Designing a minibinder against N-acetylmannosaminyltransferase

The surface this binder covers, on an N-acetylmannosaminyltransferase from Cyanophyceae, is made of helices and loops that mix nonpolar and polar side chains with several arginines. The 94-residue minibinder meets it mainly through strands and loops.

Target sequence: MSEAALLDSVLGLPVHLMDDYITWLRSRLEQGIGTHVITLNAEMTIQAEQHTALAHAIQQAELVIPDGAGIVLYMLLRGKRIQRCPGIELAELLLHNLGQTPNSSPVFFYGGSPGVAAKAAKTWQQRSPHLQIVGTEHGYLSPIESEKLAQTLQKLQPKLILVGLGVPRQELWITQNRHLCPQATWIGIGGSFDIWAGVKSRAPAWLGDNHLEWLYRLYQEPWRWRRMSALPKFAGKALVHRLTQI

Starting binder: MEEIIYNPDSISLRRKSKDGNKEIIITGFERDDGSGRYEIDVYFIENKKLKLFIQSKVFKDEKEGLKFMKKAAKKLFKEDDPEEVKKKFLKLLS

The two are predicted to dock like this:
Amino acid sequence: MSEAALLDSVLGLPVHLMDDYITWLRSRLEQGIGTHVITLNAEMTIQAEQHTALAHAIQQAELVIPDGAGIVLYMLLRGKRIQRCPGIELAELLLHNLGQTPNSSPVFFYGGSPGVAAKAAKTWQQRSPHLQIVGTEHGYLSPIESEKLAQTLQKLQPKLILVGLGVPRQELWITQNRHLCPQATWIGIGGSFDIWAGVKSRAPAWLGDNHLEWLYRLYQEPWRWRRMSALPKFAGKALVHRLTQI
Amino acid sequence: MEEIIYNPDSISLRRKSKDGNKEIIITGFERDDGSGRYEIDVYFIENKKLKLFIQSKVFKDEKEGLKFMKKAAKKLFKEDDPEEVKKKFLKLLS
Repeated sequence: MSEAALLDSVLGLPVHLMDDYITWLRSRLEQGIGTHVITLNAEMTIQAEQHTALAHAIQQAELVIPDGAGIVLYMLLRGKRIQRCPGIELAELLLHNLGQTPNSSPVFFYGGSPGVAAKAAKTWQQRSPHLQIVGTEHGYLSPIESEKLAQTLQKLQPKLILVGLGVPRQELWITQNRHLCPQATWIGIGGSFDIWAGVKSRAPAWLGDNHLEWLYRLYQEPWRWRRMSALPKFAGKALVHRLTQI
Repeated sequence: MEEIIYNPDSISLRRKSKDGNKEIIITGFERDDGSGRYEIDVYFIENKKLKLFIQSKVFKDEKEGLKFMKKAAKKLFKEDDPEEVKKKFLKLLS
């Protein structure tokens, strides 16, 4: 289907709208076309206003998907109805598809607290025995350990690299390191390793259906209450942007 | 010019060069695990491109992290060479 999906913008940052992200990504992965996938949400857009390197990474990414409910709301205020493309679901579909055939493309998991990516990989390996997760690493490496990771990636040449360092770290780390595996698909996945490892649970469907998933996340991670201000800031900026669109 | 940037998840200290083409950003944040421990990233940006990204060791708490951020800013914000920034940051960590 058409890869000329609609390029739109959220507060000056690109967002790529298409009907079938998984088919598009699978084609690029199969052809070895290097791809940085960014899962855009309201927090990321606010951070990018003050973080030039993050803004640049988003502008240079080959695919920027509407991951957050705030992005959907922003587009609705501009008169467009779009579907949310949660990054965790996209990553799960890719892993599932890779696990359907023997000798699938190699995958690498990088991020999370020590042991979390390895546990997530074990869960996926049990679920999909054909999946080739060739390595895992946690996101709290020293500079020396980070150099060793770079050497490992360059040697292994995984075709799919999932990076769970959080925003902005994951996008900036990918920007700095994607040259090591120039044919790979790189996806910043935030806390998805924690969910796959069983350390955190996904919000119940009724919460997601009612756009209350953020409350469930706060329930699980109460230390985040200091960070809830990003949504009001984003909503305010989206409203101002709509009102000045004349 | 130097400024403090308050984000939902982090606090950043930023210095732009006189011509605006070079930025050093020192970002501190609490680990996303509820431990209260603190981490610091240093970024060097030239012509809107990332030239350096270094992560710190883990600090006991926000107080120690912020104290280190101020020390790092004093040492790093006068530098316009990403290799010197890297060298000095690693020395501060040791």

Every structure and outcome here is computed, and none is measured. Each step makes replacements in the working design, the best binder so far. Target residues are labelled as such; all others are the binder's.

Problem 1. Are arginine 14 to serine, aspartate 32 to glycine and tyrosine 43 to lysine predicted to strengthen or weaken binding?

Solution. They are predicted to weaken it, so the starting design stays. Arg14 originally hydrogen-bonds to the backbone of target Gln50, Asp32 pairs with target Arg224, and Tyr43 rests on target His51 and Leu172. The variant cannot be placed reliably, so the costliest change is unknown.

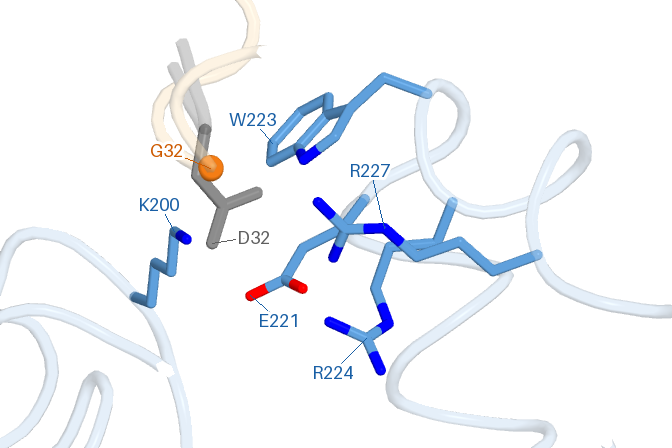
Aspartate 32 to glycine near target Trp223 and Arg224, with old in gray, new in orange and target residues in blue. Here and below, any dashes link polar atoms that lie close in one sampled model; the text goes by what most predictions agree on, which may be fewer bonds.

Problem 2. Would one anticipate weaker predicted binding from aspartate 32 to lysine, glutamate 39 to methionine and lysine 67 to glutamate?

Solution. No, far better binding is predicted, and all three carry forward. Salt bridges to target Arg224 and Arg169 disappear, but Lys32 gains a backbone hydrogen bond to target Tyr140. Met39 may suit that ring better than charged glutamate, and removing Asp32 may ease repulsion from target Glu221. Glu67 makes no lasting contact.

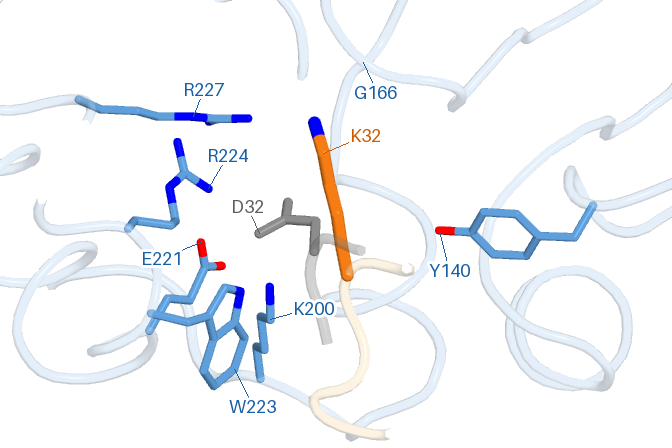
Aspartate 32 to lysine near target Tyr140, Glu221 and Arg227.

Problem 3. Compared with the working design, do serine 10 to alanine, isoleucine 25 to valine and isoleucine 54 to valine improve predicted binding?

Solution. No, predicted binding declines. Ile25 packs against target His51 and Ile54 grazes target Pro143, whereas the valines, each a carbon shorter, seem unable to reach. Position 10 has no stable contact either way.

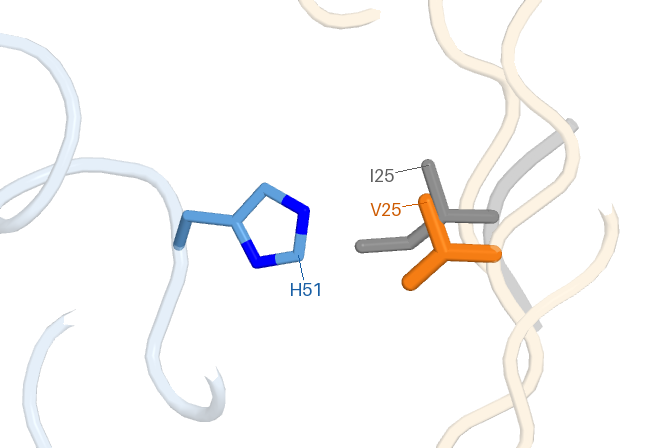
Isoleucine 25 to valine near target His51.

Problem 4. Are lysine 49 to leucine, glutamine 55 to glutamate and serine 56 to histidine expected to strengthen or weaken binding?

Solution. They are expected to weaken it greatly, and no dependable complex emerges. Lys49 ordinarily lies against target His56, while Gln55 hydrogen-bonds to target Arg169 and the backbone of target Leu141. Glutamate lacks glutamine's hydrogen-bond donor, which may contribute.

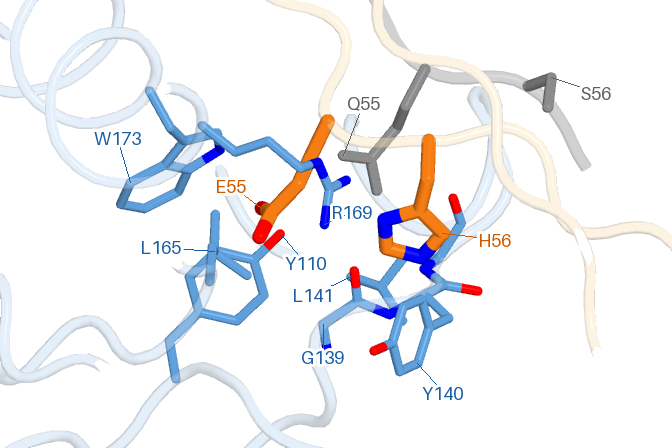
Glutamine 55 to glutamate and serine 56 to histidine, overlaid on the earlier pose, near target Leu141 and Arg169.

Problem 5. Would one anticipate poorer predicted binding from proline 8 to valine, arginine 31 to lysine and tyrosine 43 to phenylalanine?

Solution. No, comparable binding is expected, and the working design stays. Val8 loses proline's contacts with target Arg226 and Arg227, but Lys31 still meets target Tyr140. Phe43 retains target Leu172, suggesting that the ring matters more than the hydroxyl.

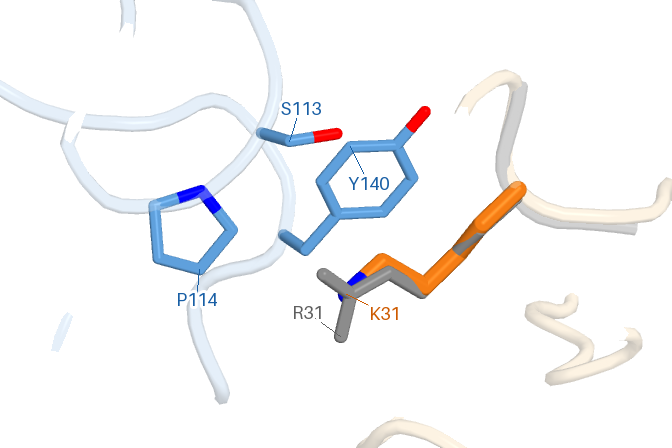
Arginine 31 to lysine near target Pro114 and Tyr140.

Problem 6. Does predicted binding improve with phenylalanine 29 to histidine, isoleucine 45 to valine and leucine 50 to phenylalanine?

Solution. No, predicted binding falls sharply. The original residues cover target Arg169, Ala53 and Leu172, respectively. Altering their polarity and size may spoil a close fit, although the variant's placement is uncertain.

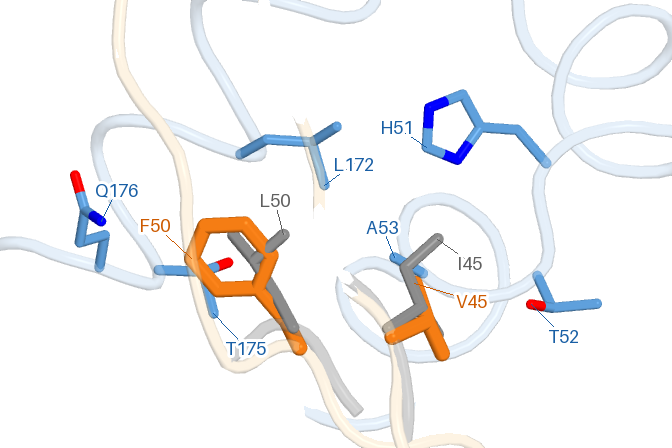
Leucine 50 to phenylalanine and isoleucine 45 to valine, overlaid on the earlier pose, near target Ala53 and Leu172.

Problem 7. Are serine 10 to glutamine, arginine 14 to serine, lysine 48 to threonine and leucine 93 to methionine predicted to strengthen or weaken binding?

Solution. They are predicted to weaken it greatly, despite new hydrogen bonds from Gln10 to target Gln47 and from Thr48's backbone to target His56. Met93 still meets target Pro143. Ser14 loses arginine's bond to the backbone of target Gln50, a plausible but unisolated cause.

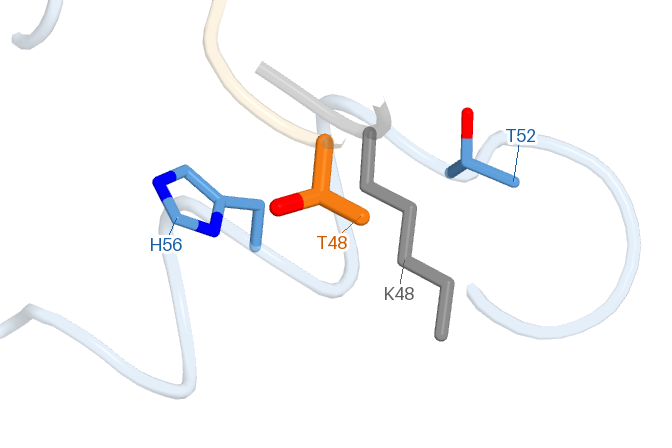
Lysine 48 to threonine near target Thr52 and His56.

Problem 8. Would one anticipate weaker predicted binding from proline 8 to tyrosine, lysine 32 to phenylalanine and lysine 48 to tyrosine?

Solution. Yes, binding is predicted to be weaker. Tyr8 trades target Arg226 and Arg227 for target Met228, Phe32 keeps its backbone bond and adds target Arg224, and Tyr48 settles against target Thr52 and His56. These contacts do not explain the decline.

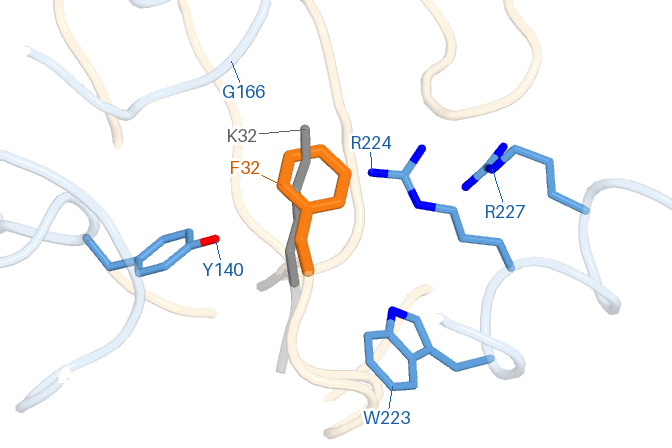
Lysine 32 to phenylalanine near target Tyr140 and Arg224.

Problem 9. Do phenylalanine 29 to isoleucine, isoleucine 45 to tryptophan and leucine 50 to valine improve on the working design?

Solution. No, predicted binding drops steeply, with no trustworthy arrangement of the complex. All three side chains remain nonpolar, so the original packing against target Arg169, Ala53 and Leu172 probably depends on shape too.

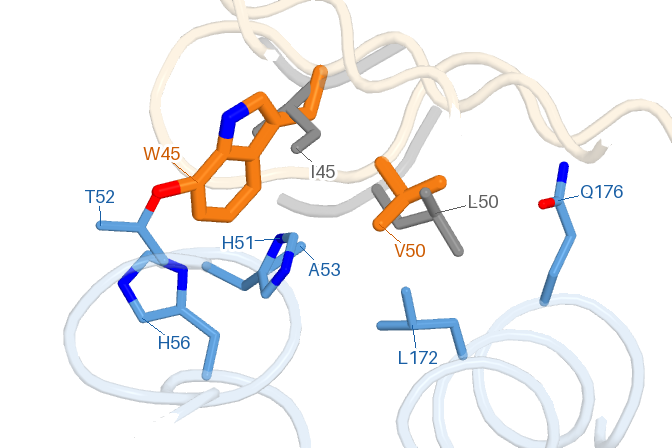
Isoleucine 45 to tryptophan and leucine 50 to valine near target Ala53 and Leu172.

Problem 10. Are glutamate 23 to asparagine, isoleucine 45 to tyrosine and glutamine 55 to tryptophan expected to strengthen or weaken binding?

Solution. They are expected to weaken it. Tyr45 adds a hydrogen bond to target His51 and Trp55 reaches target Pro143, but Glu23's bond to target Thr52 and Gln55's to target Arg169 vanish. Arg14 and Lys32 also lose hydrogen bonds, perhaps because the larger rings disturb the fit.

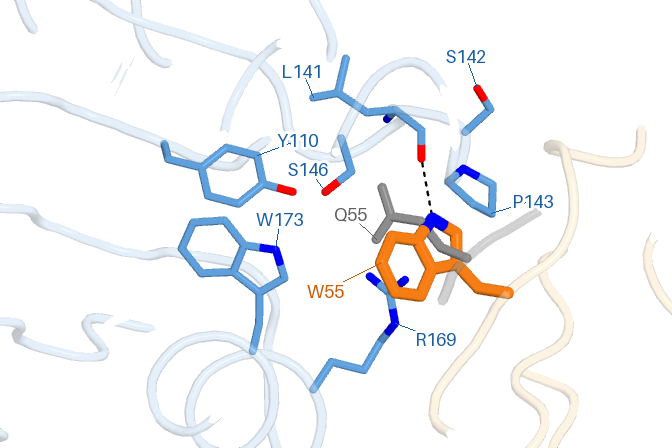
Glutamine 55 to tryptophan near target Leu141, Pro143 and Arg169.

Problem 11. Would one anticipate poorer predicted binding from isoleucine 26 to valine, lysine 48 to glycine and phenylalanine 53 to methionine?

Solution. No, better binding is expected, and all three carry forward. Met53 keeps phenylalanine's contacts with target Leu172, Trp173 and Gln176 and adds target Arg169, possibly because a flexible chain fits more closely. Val26 and Gly48 make little or no contact but could affect the binder's shape.

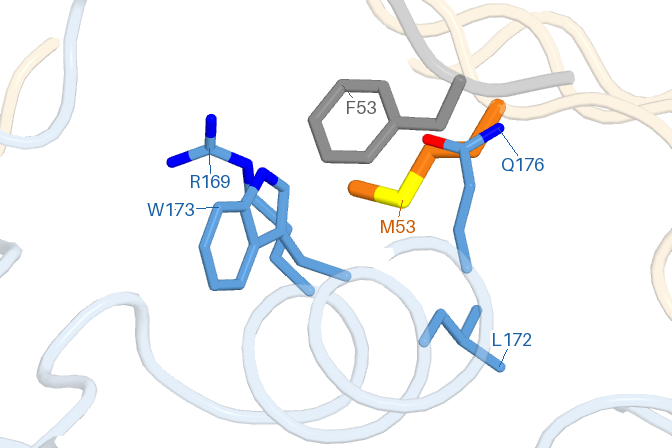
Phenylalanine 53 to methionine near target Arg169, Leu172 and Trp173.

Problem 12. Does predicted binding improve with isoleucine 25 to leucine, glutamate 30 to proline, arginine 31 to proline and lysine 63 to glutamate?

Solution. Yes, predicted binding improves, and all four carry forward. Arg31's packing against target Pro114 and Tyr140 goes, as does Lys32's backbone bond, and Leu25 only brushes target His51. However, the binder shifts, bringing Phe29 onto target Pro168 and letting Asp33 hydrogen-bond to target Ser113. The prolines may help indirectly by stiffening their loop.

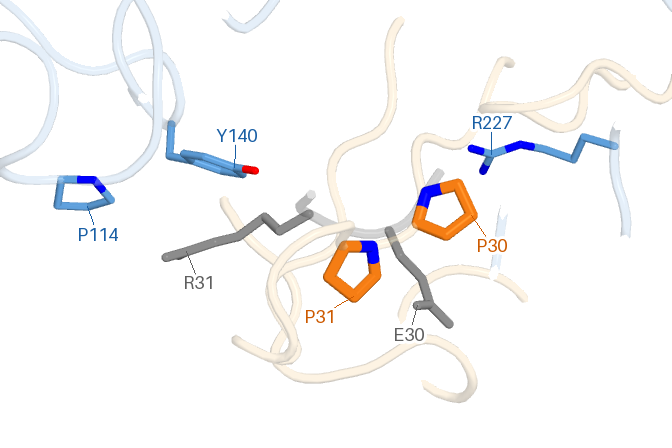
Arginine 31 to proline and glutamate 30 to proline near target Pro114, Tyr140 and Arg227.

Problem 13. Are arginine 14 to glutamine, phenylalanine 29 to tryptophan and aspartate 41 to glutamine predicted to strengthen or weaken binding?

Solution. They are predicted to weaken it greatly. The binder moves, neutral Gln41 cannot keep the salt bridge to target Arg169, Trp29 leaves target Pro168, and Gln14 misses target Gln50. Any of these losses could matter.

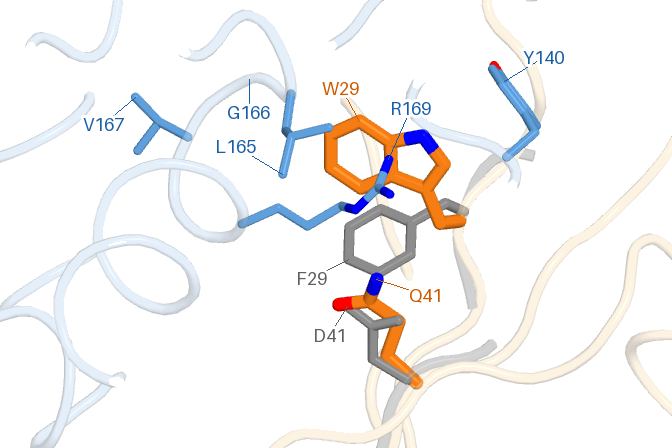
Phenylalanine 29 to tryptophan and aspartate 41 to glutamine near target Arg169, with the old binder overlaid on the new pose.

Problem 14. Would one anticipate weaker predicted binding from lysine 49 to tyrosine, leucine 50 to tyrosine and valine 58 to leucine?

Solution. Yes, binding is predicted to be much weaker. In the working design, Lys49 meets target His56, Leu50 spans target Ala53 and Leu172, and Val58 touches target Tyr140. Bulkier residues may crowd these sites, but no reliable complex is available to check.

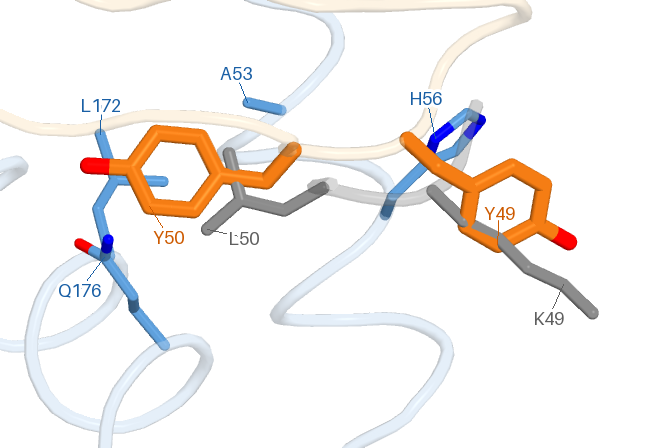
Leucine 50 to tyrosine and lysine 49 to tyrosine near target His56 and Leu172.

Problem 15. Do asparagine 7 to glutamine, proline 8 to arginine, glutamate 23 to leucine and leucine 93 to tyrosine improve on the working design?

Solution. No, predicted binding declines sharply. Gln7 retains target Gln47 and Tyr93 leans on target Pro143. Arg8 pairs with target Glu43 but approaches the positive target Arg224, while Leu23 cannot hydrogen-bond to target Thr52. Repulsion and the lost bond may outweigh the gains.

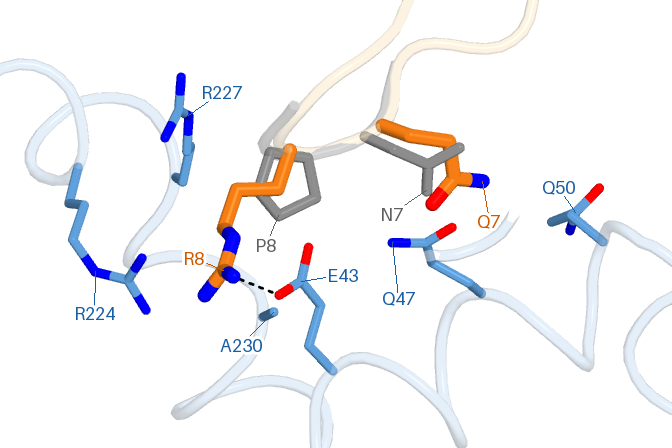
Proline 8 to arginine and asparagine 7 to glutamine near target Glu43, Gln47 and Arg224.

Problem 16. Are glutamate 23 to asparagine, lysine 32 to arginine and glutamine 55 to glutamate expected to strengthen or weaken binding?

Solution. They are expected to weaken it greatly. The binder shifts, Asn23 loses the hydrogen bond to target Thr52, and Glu55 loses the one to the backbone of target Leu141. Arg32 gains a backbone bond to target Lys200 but may be repelled by target Arg224.

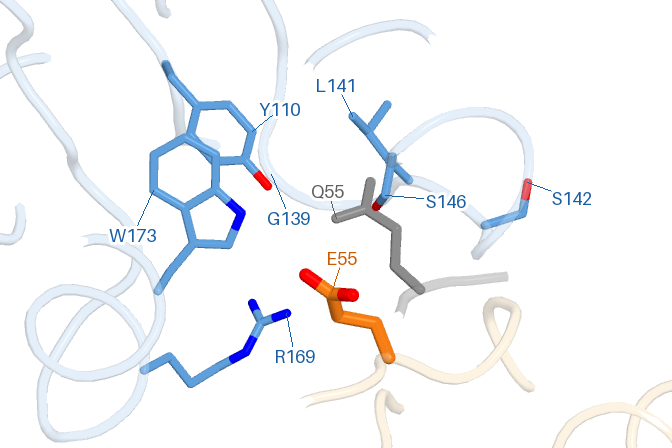
Glutamine 55 to glutamate near target Leu141 and Arg169.

Problem 17. Would one anticipate poorer predicted binding from isoleucine 45 to serine, lysine 49 to arginine and leucine 90 to phenylalanine?

Solution. No, comparable binding is expected, and the working design stays. Ser45 exchanges packing against target Ala53 for a possibly compensating hydrogen bond to target Thr52. Arg49 and Phe90 preserve contacts with target His56 and Pro143.

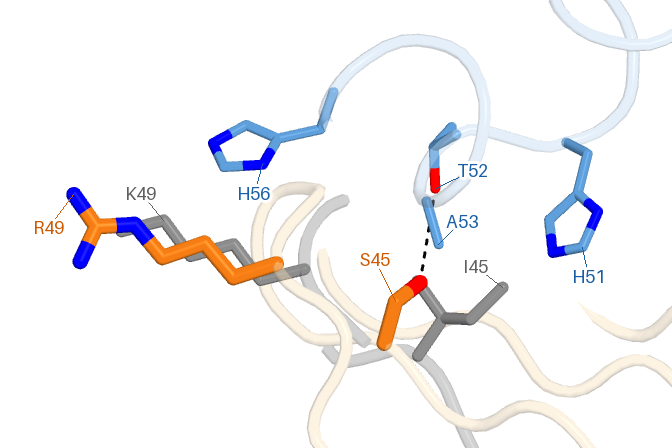
Isoleucine 45 to serine and lysine 49 to arginine near target Thr52, Ala53 and His56.

The best design overall combines the replacements from steps 2, 11 and 12. It is predicted to bind far better than the start, through a confidently modelled interface.

Final binder: MEEIIYNPDSISLRRKSKDGNKEILVTGFPPKDGSGRYMIDVYFIENGKLKLMIQSKVFKDEEEGLEFMKKAAKKLFKEDDPEEVKKKFLKLLS

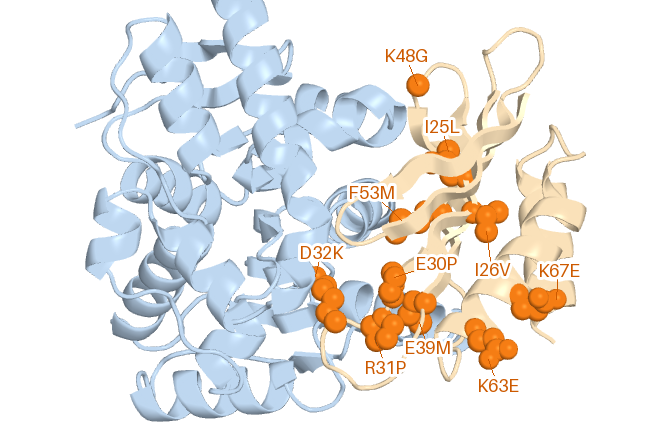
The final complex, with the target pale blue, the binder pale orange and side chains that differ from the start as orange spheres.

Because replacements come in groups, preferences at single positions are inferences. The predictions favor surrounding target Arg169 with an aromatic Phe29, an acidic Asp41 and a flexible, nonpolar Met53. They also favor moderately sized nonpolar residues, Met39 and Val58, against target Tyr140, and Leu50 plus a ring at position 43 against target Leu172. Around this packing, they favor hydrogen bonds from Arg14, Glu23 and Gln55 to target Gln50, Thr52 and Leu141, along with loop prolines at positions 30 and 31.

The predictions disfavor sets of replacements that shorten Arg14, remove the acid at position 23 or 41, put glutamate at 55, or reshape Phe29 and Leu50. They generally favor preserving this fit over adding large rings for extra contact.